# Tuning a minibinder's interface with archaeal NusA

The target is probable transcription termination protein NusA from a Candidatus Aenigmatarchaeota archaeon: MKVTLDQNTIQSISLFQNLTGSSVVDAISEGDEIYFVIAQGQYGSTVGKNGSKIKNAERVFKKSIKVFEYSEGLEEFIKNIIPGVQEFSVKEKTVFVKIKPNDKAKVIGKGGKNIKIINKFLQRLFDMEELKVK

The starting design is a 79-residue minibinder: MTALERFEAELEESFREYLEKAEREGINPSPEEIENKRQIVELFKQVLRQIFARNGATENSVLSAKLWVKMLHQHLGLD

A model of the two together, with the target as the first chain:
């Protein structure tokens, strides 16, 4: 299914850029969370000293915010968004990662929420279909 | 023409292509649907203006703009 941006999400991007000074590449709003992908090299400046810019942005949005750093390289991008990747491979349009057993639930998220968001970014930014955790 | 102006022109070209494709295929989007797409294009321009105002025409800004142009193209169903 084609992923579409709505006006509210685009307006959130503009506000986030103003609040943090970041250059946003993509965003997904889901429930009480907003996920931003920001330009390579901007993670530190986006979160600010002791996370101060993100804390302020969360207060303004009244939502939890997660920030991922873009990379032109698929493997590097995956390692930016998933901590503790032990193995990485690609077959056709599926990304396979091996993750420490204790971290699998975090990556998948409650009800598969996190992995669904990750899949949407992979589809939009890298023309992949899905990521599977081994 | 500045880099920002070129990318804004690319966004406008995508909107024109959307309208031309709809005409060619006999699709008649409502005036409301057309206005919604126009508003989306203007919001995309706003995002790019912020990026370029802050960073100038750096390699990162240009990459971001290319991704945004591609995203609009996909949103309009032109791929």
């Amino acid at each position: 299914m084609k992923v579409t941006l709505d006006q509210n999400t685009i307006q959130s991007i503009s506000l986030f850029q103003n609040l943090t000074g970041s250059s946003v590449v993509d965003a997904i709003s889901e429930g009480d969370e907003i996920y931003f992908v920001i330009a390579q090299g901007q993670y530190g400046s986006t979160v600010g000293k002791n996370g101060s810019k993100i804390k302020n942005a969360e207060r303004v949005f009244k939502k939890s915010i997660k920030v991922f750093e873009y990379s032109e390289g698929l493997e590097e991008f995956i390692k930016n968004i998933i901590p503790g990747v032990q193995e990485f491979s690609v077959k056709e349009k599926t990304v396979f990662v091996k993750i420490k057993p204790n971290d699998k639930a975090k990556v998948i998220g409650k009800g598969g929420k996190n992995i669904k968001i990750i899949n949407k970014f992979l589809q939009r930014l890298f023309d992949m279909e899905e990521l599977k955790v081994k | 023409m500045t880099a920002l102006e070129r990318f804004e022109a690319e966004l406008e070209e995508s909107f024109r292509e959307y309208l031309e494709k709809a005409e060619r295929e006999g699709i008649n989007p409502s005036p409301e649907e057309i206005e919604n797409k126009r508003q989306i294009v203007e919001l995309f321009k706003q995002v790019l203006r912020q990026i370029f105002a802050r960073n100038g025409a750096t390699e990162n800004s240009v990459l971001s703009a290319k991704l945004w142009v591609k995203m609009l193209h996909q949103h309009l169903g032109l791929d």

The binder's helix 2 lies along the target helix bearing Gln7 to Asn18 and reaches the loop at Gly21 and Ser23. Its helix 3 covers the target's strand residues Val25 and Asp26, along with Leu5, Tyr70 and Glu72 in nearby loops.

Every structure and every effect on binding here is computed, not measured. Each step mutates the best design so far, called the incumbent.

## Helix 2 against the target's helix and loop

The first step is p.Gln50Lys. The binder's Gln50 hydrogen-bonds to the target's Ser14, Gln17 and Asn18. With lysine in place, the binder is predicted to fall far short of the incumbent. No reliable bound arrangement emerges, but lysine plausibly cannot replace an amide that both donates and accepts hydrogen bonds.

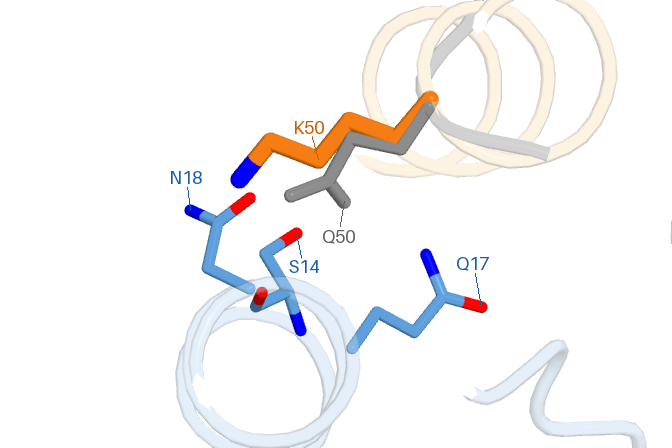
The p.Gln50Lys variant laid onto the earlier pose near target Ser14, Gln17 and Asn18, with the old side chain gray, the new one orange and target residues blue. Dashes in these pictures mark polar contacts in a single prediction; only those that persist from model to model count as bonds in the text.

Next, p.Gln46Glu and p.Ile51Met alter a glutamine that grazes target Ser14 and an isoleucine resting against target Ser23. Together they weaken predicted binding. Both replacements keep those contacts, but binder Gln50 loses its hydrogen bonds to Ser14 and Asn18. That may be the cost, though neither mutation can be blamed alone.

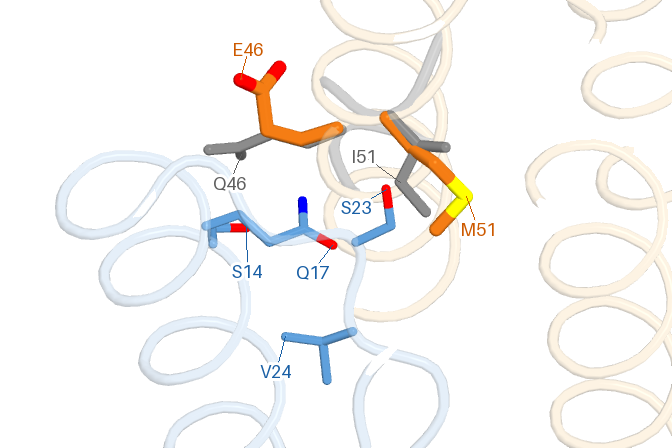
Mutations p.Gln46Glu and p.Ile51Met, with target Ser14, Gln17, Ser23 and Val24.

The mutation p.Leu43His replaces a leucine nestled among the target's Gln7, Ile10 and Gln11. Predicted affinity: much worse. The variant cannot be placed with confidence; a polar ring probably suits this niche poorly.

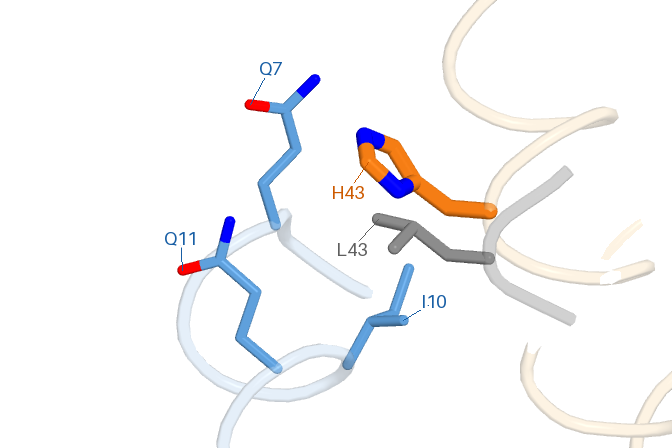
Mutation p.Leu43His, with target Gln7, Ile10 and Gln11.

The step p.Gln46His revisits the glutamine that skims target Ser14. With histidine there, the binder roughly matches the incumbent in predicted binding, and the mutation is not kept. His46 gains a hydrogen bond to Ser14, which perhaps only repays the cost of displacing water.

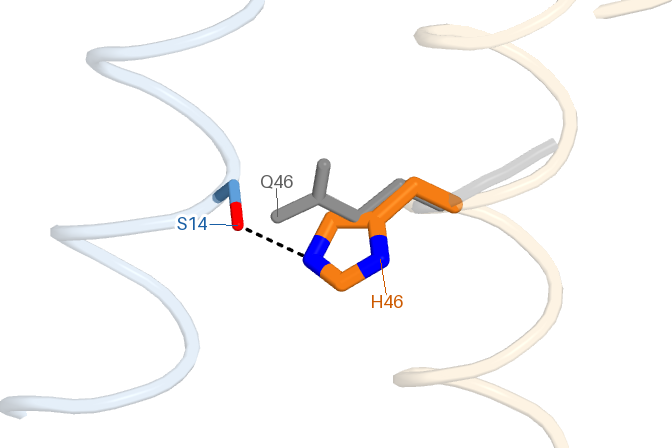
Mutation p.Gln46His, with target Ser14.

Farther along helix 2, p.Asn55His changes an asparagine that hydrogen-bonds to target Ser23. The mutation greatly improves predicted binding, and this variant becomes the incumbent. His55 keeps the Ser23 bond and adds one to the backbone of target Gly21. The ring appears to bridge loop positions that the shorter asparagine does not span.

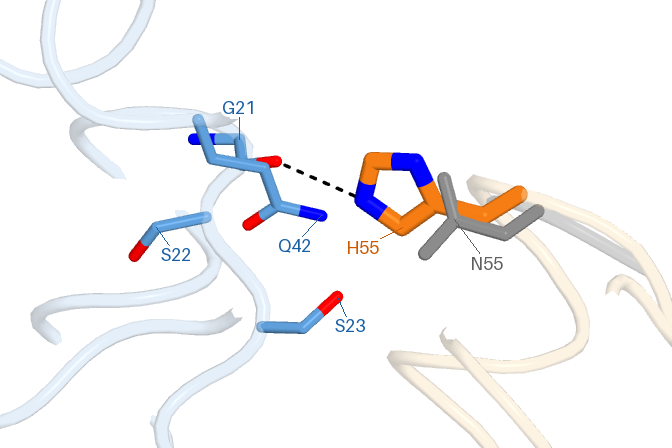
Mutation p.Asn55His, with target Gly21, Ser22, Ser23 and Gln42.

## The contact faces of helices 2 and 3

On helix 3, p.Lys70Val replaces a lysine that only brushes the target's Arg124 and Leu125. Computed affinity: worse. Val70 makes no stable target contact, while binder Ile40 and Ile51 pick up target Gln7 and Gln17, respectively. These contacts do not explain the loss; valine's low helix propensity might.

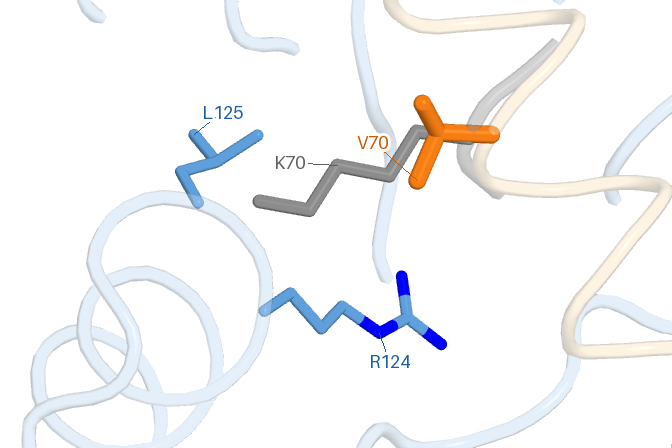
Mutation p.Lys70Val, with target Arg124 and Leu125.

Next door, p.Met71Gly changes a methionine lying against target Leu5 and Asp26. With glycine in place, the binder is predicted to underperform the incumbent by a wide margin. Gly71 has no lasting contact with the target. Removing the side chain probably leaves a gap, and glycine may also loosen the helix.

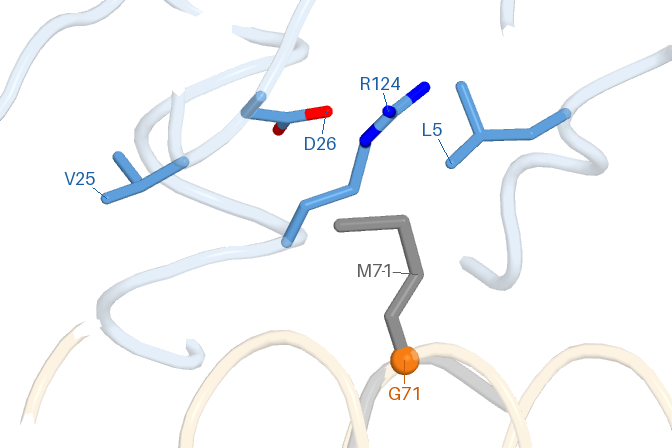
Mutation p.Met71Gly, with target Leu5, Val25, Asp26 and Arg124.

Back on helix 2, p.Gln46Tyr accompanies p.His55Thr. Gln46 sits at the edge of target Ser14, while His55 bonds to target Gly21 and Ser23. The pair sharply weakens predicted binding, and the pose becomes uncertain. Threonine may be too short to bridge the loop, but the bulky tyrosine could also contribute.

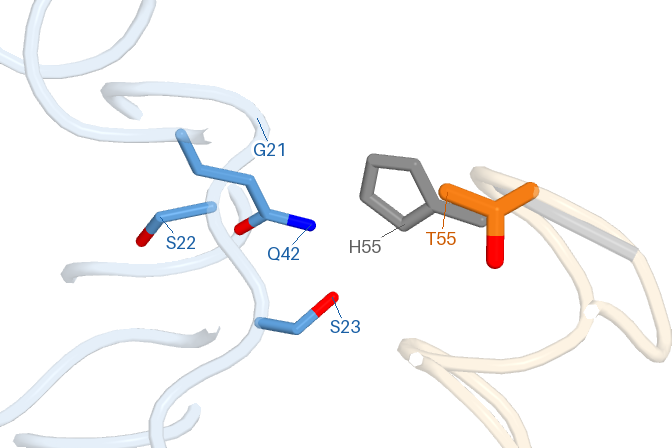
Mutation p.His55Thr, with the variant laid onto the earlier pose beside target Gly21, Ser22, Ser23 and Gln42.

The step p.Leu43Ala returns to the leucine among target Gln7, Ile10 and Gln11. Expected affinity: far lower. Ala43 reaches only Ile10, suggesting that a methyl group leaves the niche underfilled.

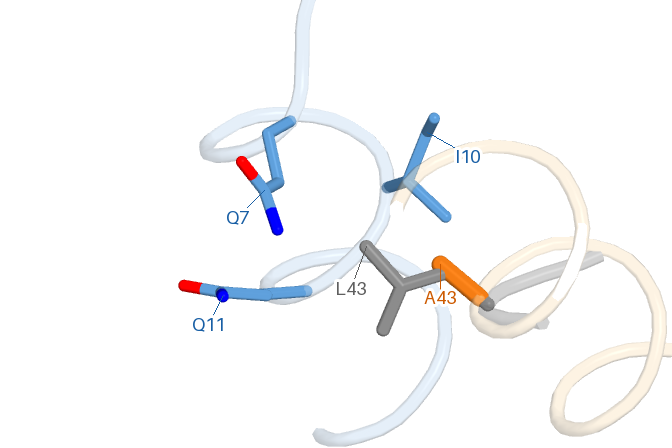
Mutation p.Leu43Ala, with target Gln7, Ile10 and Gln11.

On helix 3, p.Leu67Asn replaces a leucine in contact with target Val25 and Tyr70. With asparagine there, the modelled binder underperforms the incumbent. Asn67 still touches Val25 and hydrogen-bonds to its backbone, but loses Tyr70, while binder Met71 loses target Asp26. The new bond and added helix 2 contacts apparently cannot make up for the lost packing.

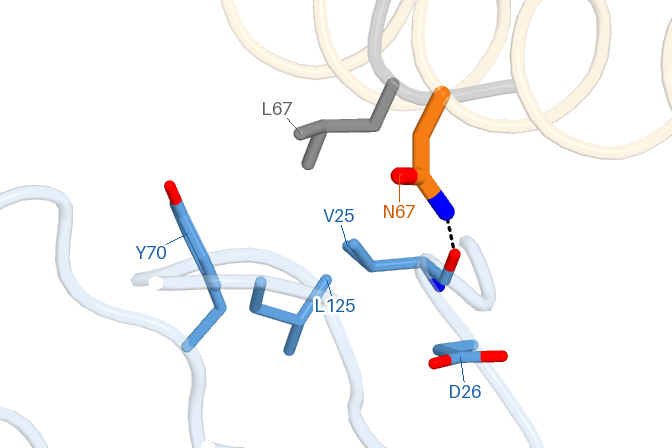
Mutation p.Leu67Asn, with target Val25, Asp26, Tyr70 and Leu125.

The next step combines p.Leu43Ile, in the target's Gln7, Ile10 and Gln11 niche, with p.Lys70Ile, where lysine grazes target Arg124 and Leu125. These mutations greatly weaken computed binding. No trustworthy pose is available to show why. Both introduce branching near the helix backbone, which may fit poorly, but their effects cannot be separated.

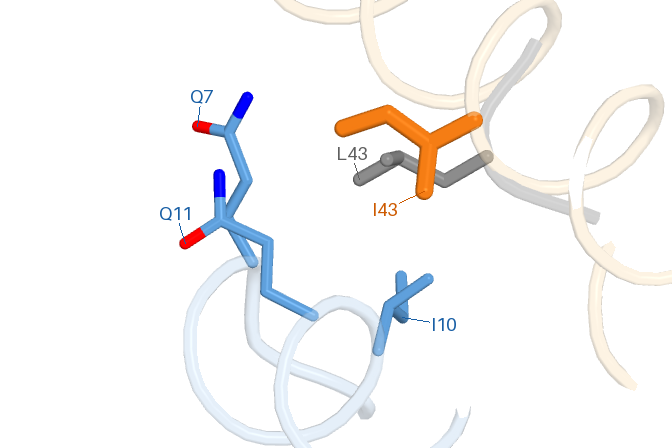
Mutation p.Leu43Ile, with target Gln7, Ile10 and Gln11.

The mutation p.Leu63Ala changes a helix 3 leucine that leans on target Tyr70 and Glu72. Predicted affinity: reduced. Ala63 retains only a faint contact with Glu72. Although binder Ile40 gains target Gln7, uncovering the tyrosine likely costs more.

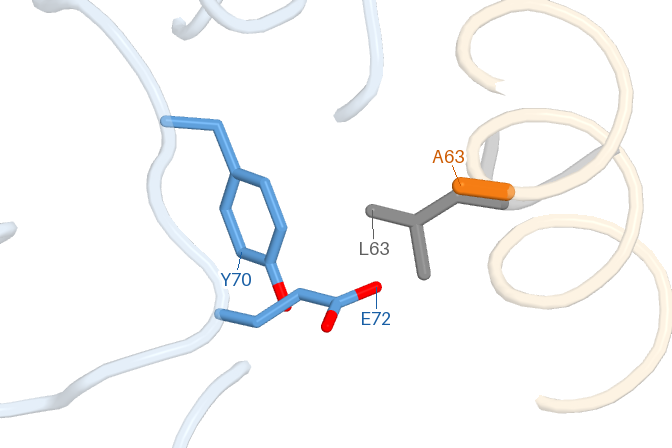
Mutation p.Leu63Ala, with target Tyr70 and Glu72.

## Around the target's Leu5, Ile10 and Val25

In helix 2, p.Ile40Val alters a side chain that rests on target Ile10. With valine in place, the binder is predicted to trail the incumbent. Val40 still meets Ile10, so the contacts offer no clear explanation; the smaller residue may simply bury less surface.

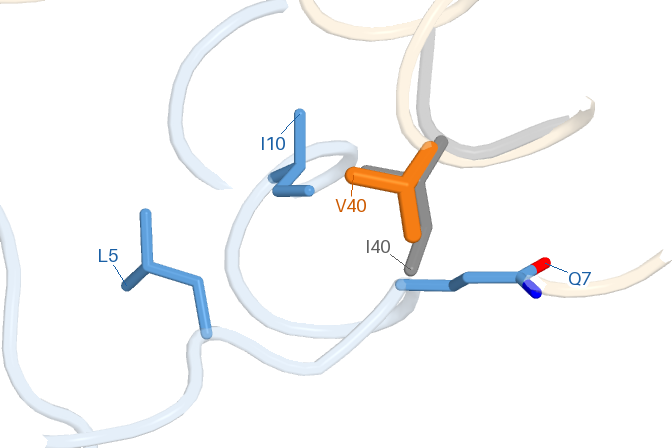
Mutation p.Ile40Val, with target Leu5, Gln7 and Ile10.

The same helix next receives p.Phe44Leu and p.Ile51Lys. Phe44 touches target Leu5 and Ile10, and Ile51 touches target Ser23. The pair weakens predicted binding. Leu44 keeps only Ile10, while Lys51 hydrogen-bonds to the target's Gln17, Ser23 and Val24 backbone. Despite some gains elsewhere, binder His55 loses its bond to Ser23, Trp68 its bond to Val24, and Leu67 its contact with Val25. Lysine may be competing for its neighbors' partners, though its effect is not isolated.

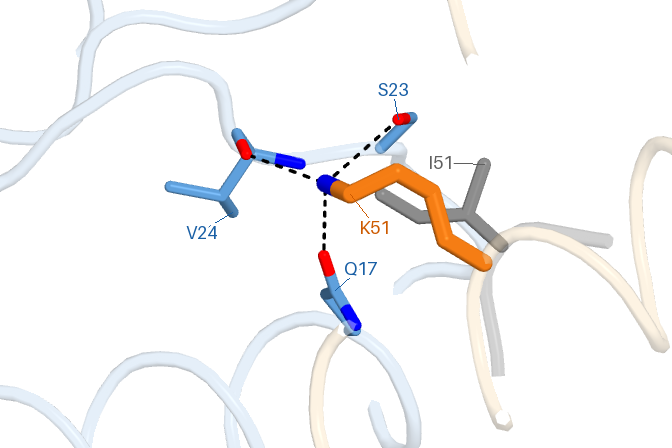
Mutation p.Ile51Lys, with target Gln17, Ser23 and Val24.

Another step pairs p.Phe44Ile, at the ring against target Leu5 and Ile10, with p.Ser64Val, at a helix 3 serine that skims target Ser23, Val25 and Ala39. Predicted affinity: improved, so both mutations join His55 in the incumbent. Val64 settles against Val25, whereas Ile44 only brushes Leu5 and Ile10. The binder's Gln39, Ile40 and Gln46 gain contacts, and its Met71 leaves target Leu5 and Asp26. The nonpolar match between the valines is a plausible benefit, but the credit belongs to both mutations jointly.

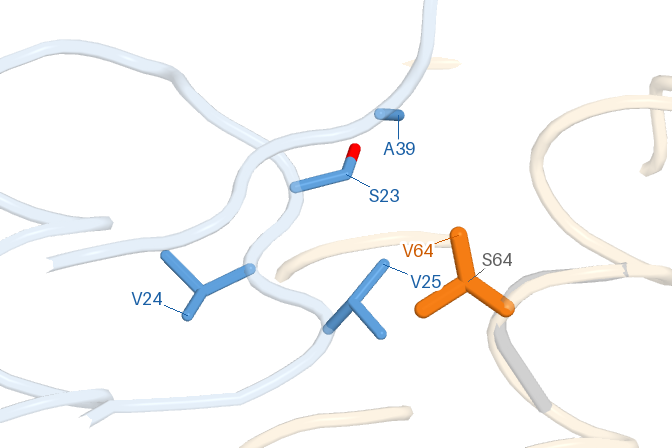
Mutation p.Ser64Val, with target Ser23, Val24, Val25 and Ala39.

The mutation p.Met71Gln replaces a methionine that now rests against target Val3. With glutamine in place, the binder is expected to roughly match the incumbent, which stays. Gln71 keeps Val3 and hydrogen-bonds to the backbone of target Val25, while binder Gln74 loses its bond to the Val3 backbone. Gain and loss may cancel.

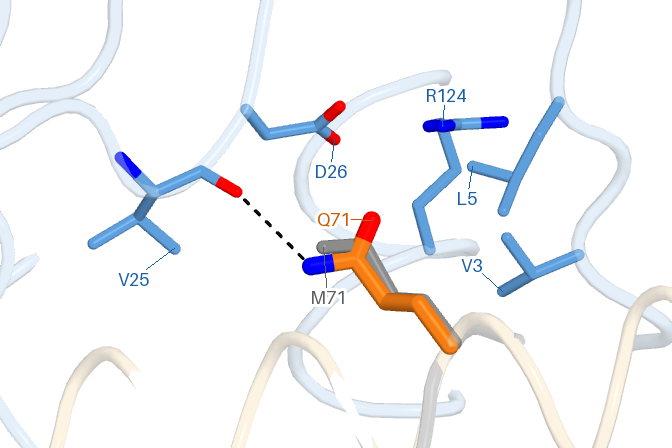
Mutation p.Met71Gln, with target Val3, Leu5, Val25, Asp26 and Arg124.

## The whole interface

The best design carries p.Phe44Ile, p.Asn55His and p.Ser64Val, and is predicted to bind far better than the start, in a confidently modelled pose: MTALERFEAELEESFREYLEKAEREGINPSPEEIENKRQIVELIKQVLRQIFARHGATENSVLVAKLWVKMLHQHLGLD

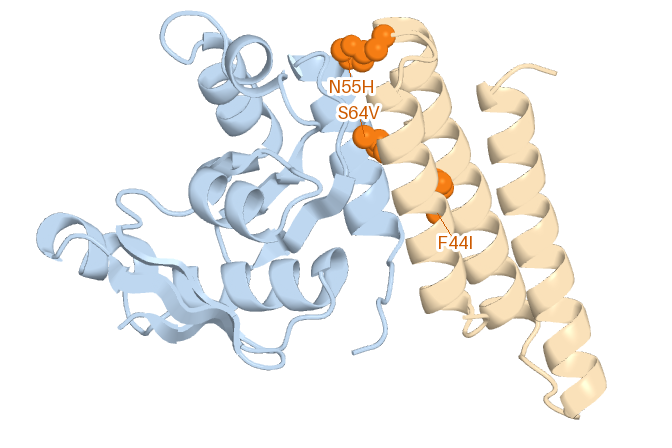
The final complex, with the target pale blue, the binder pale orange and side chains that differ from the start as orange spheres.

On the binder's helix 2, the predictions favor full-sized aliphatic residues, Ile40 and especially Leu43, over target Ile10. Farther along they favor polar groups: the Gln50 amide for target Ser14 and Gln17, and the His55 ring for target Gly21 and Ser23.

On helix 3, they favor nonpolar cover for the target's Val25 and Tyr70, supplied by Leu63, Leu67 and Val64, the last tested only alongside Ile44. Binder Trp68 also makes broad contact, though no step probes it. Position 71 seems to need a long side chain, either methionine or glutamine, and position 70 does better with lysine than valine.

The predictions argue against shrinking the aliphatic anchors, or placing histidine at 43, lysine at 50, asparagine at 67 or glycine at 71. A new hydrogen bond looks most useful when it leaves existing packing and neighboring bonds intact.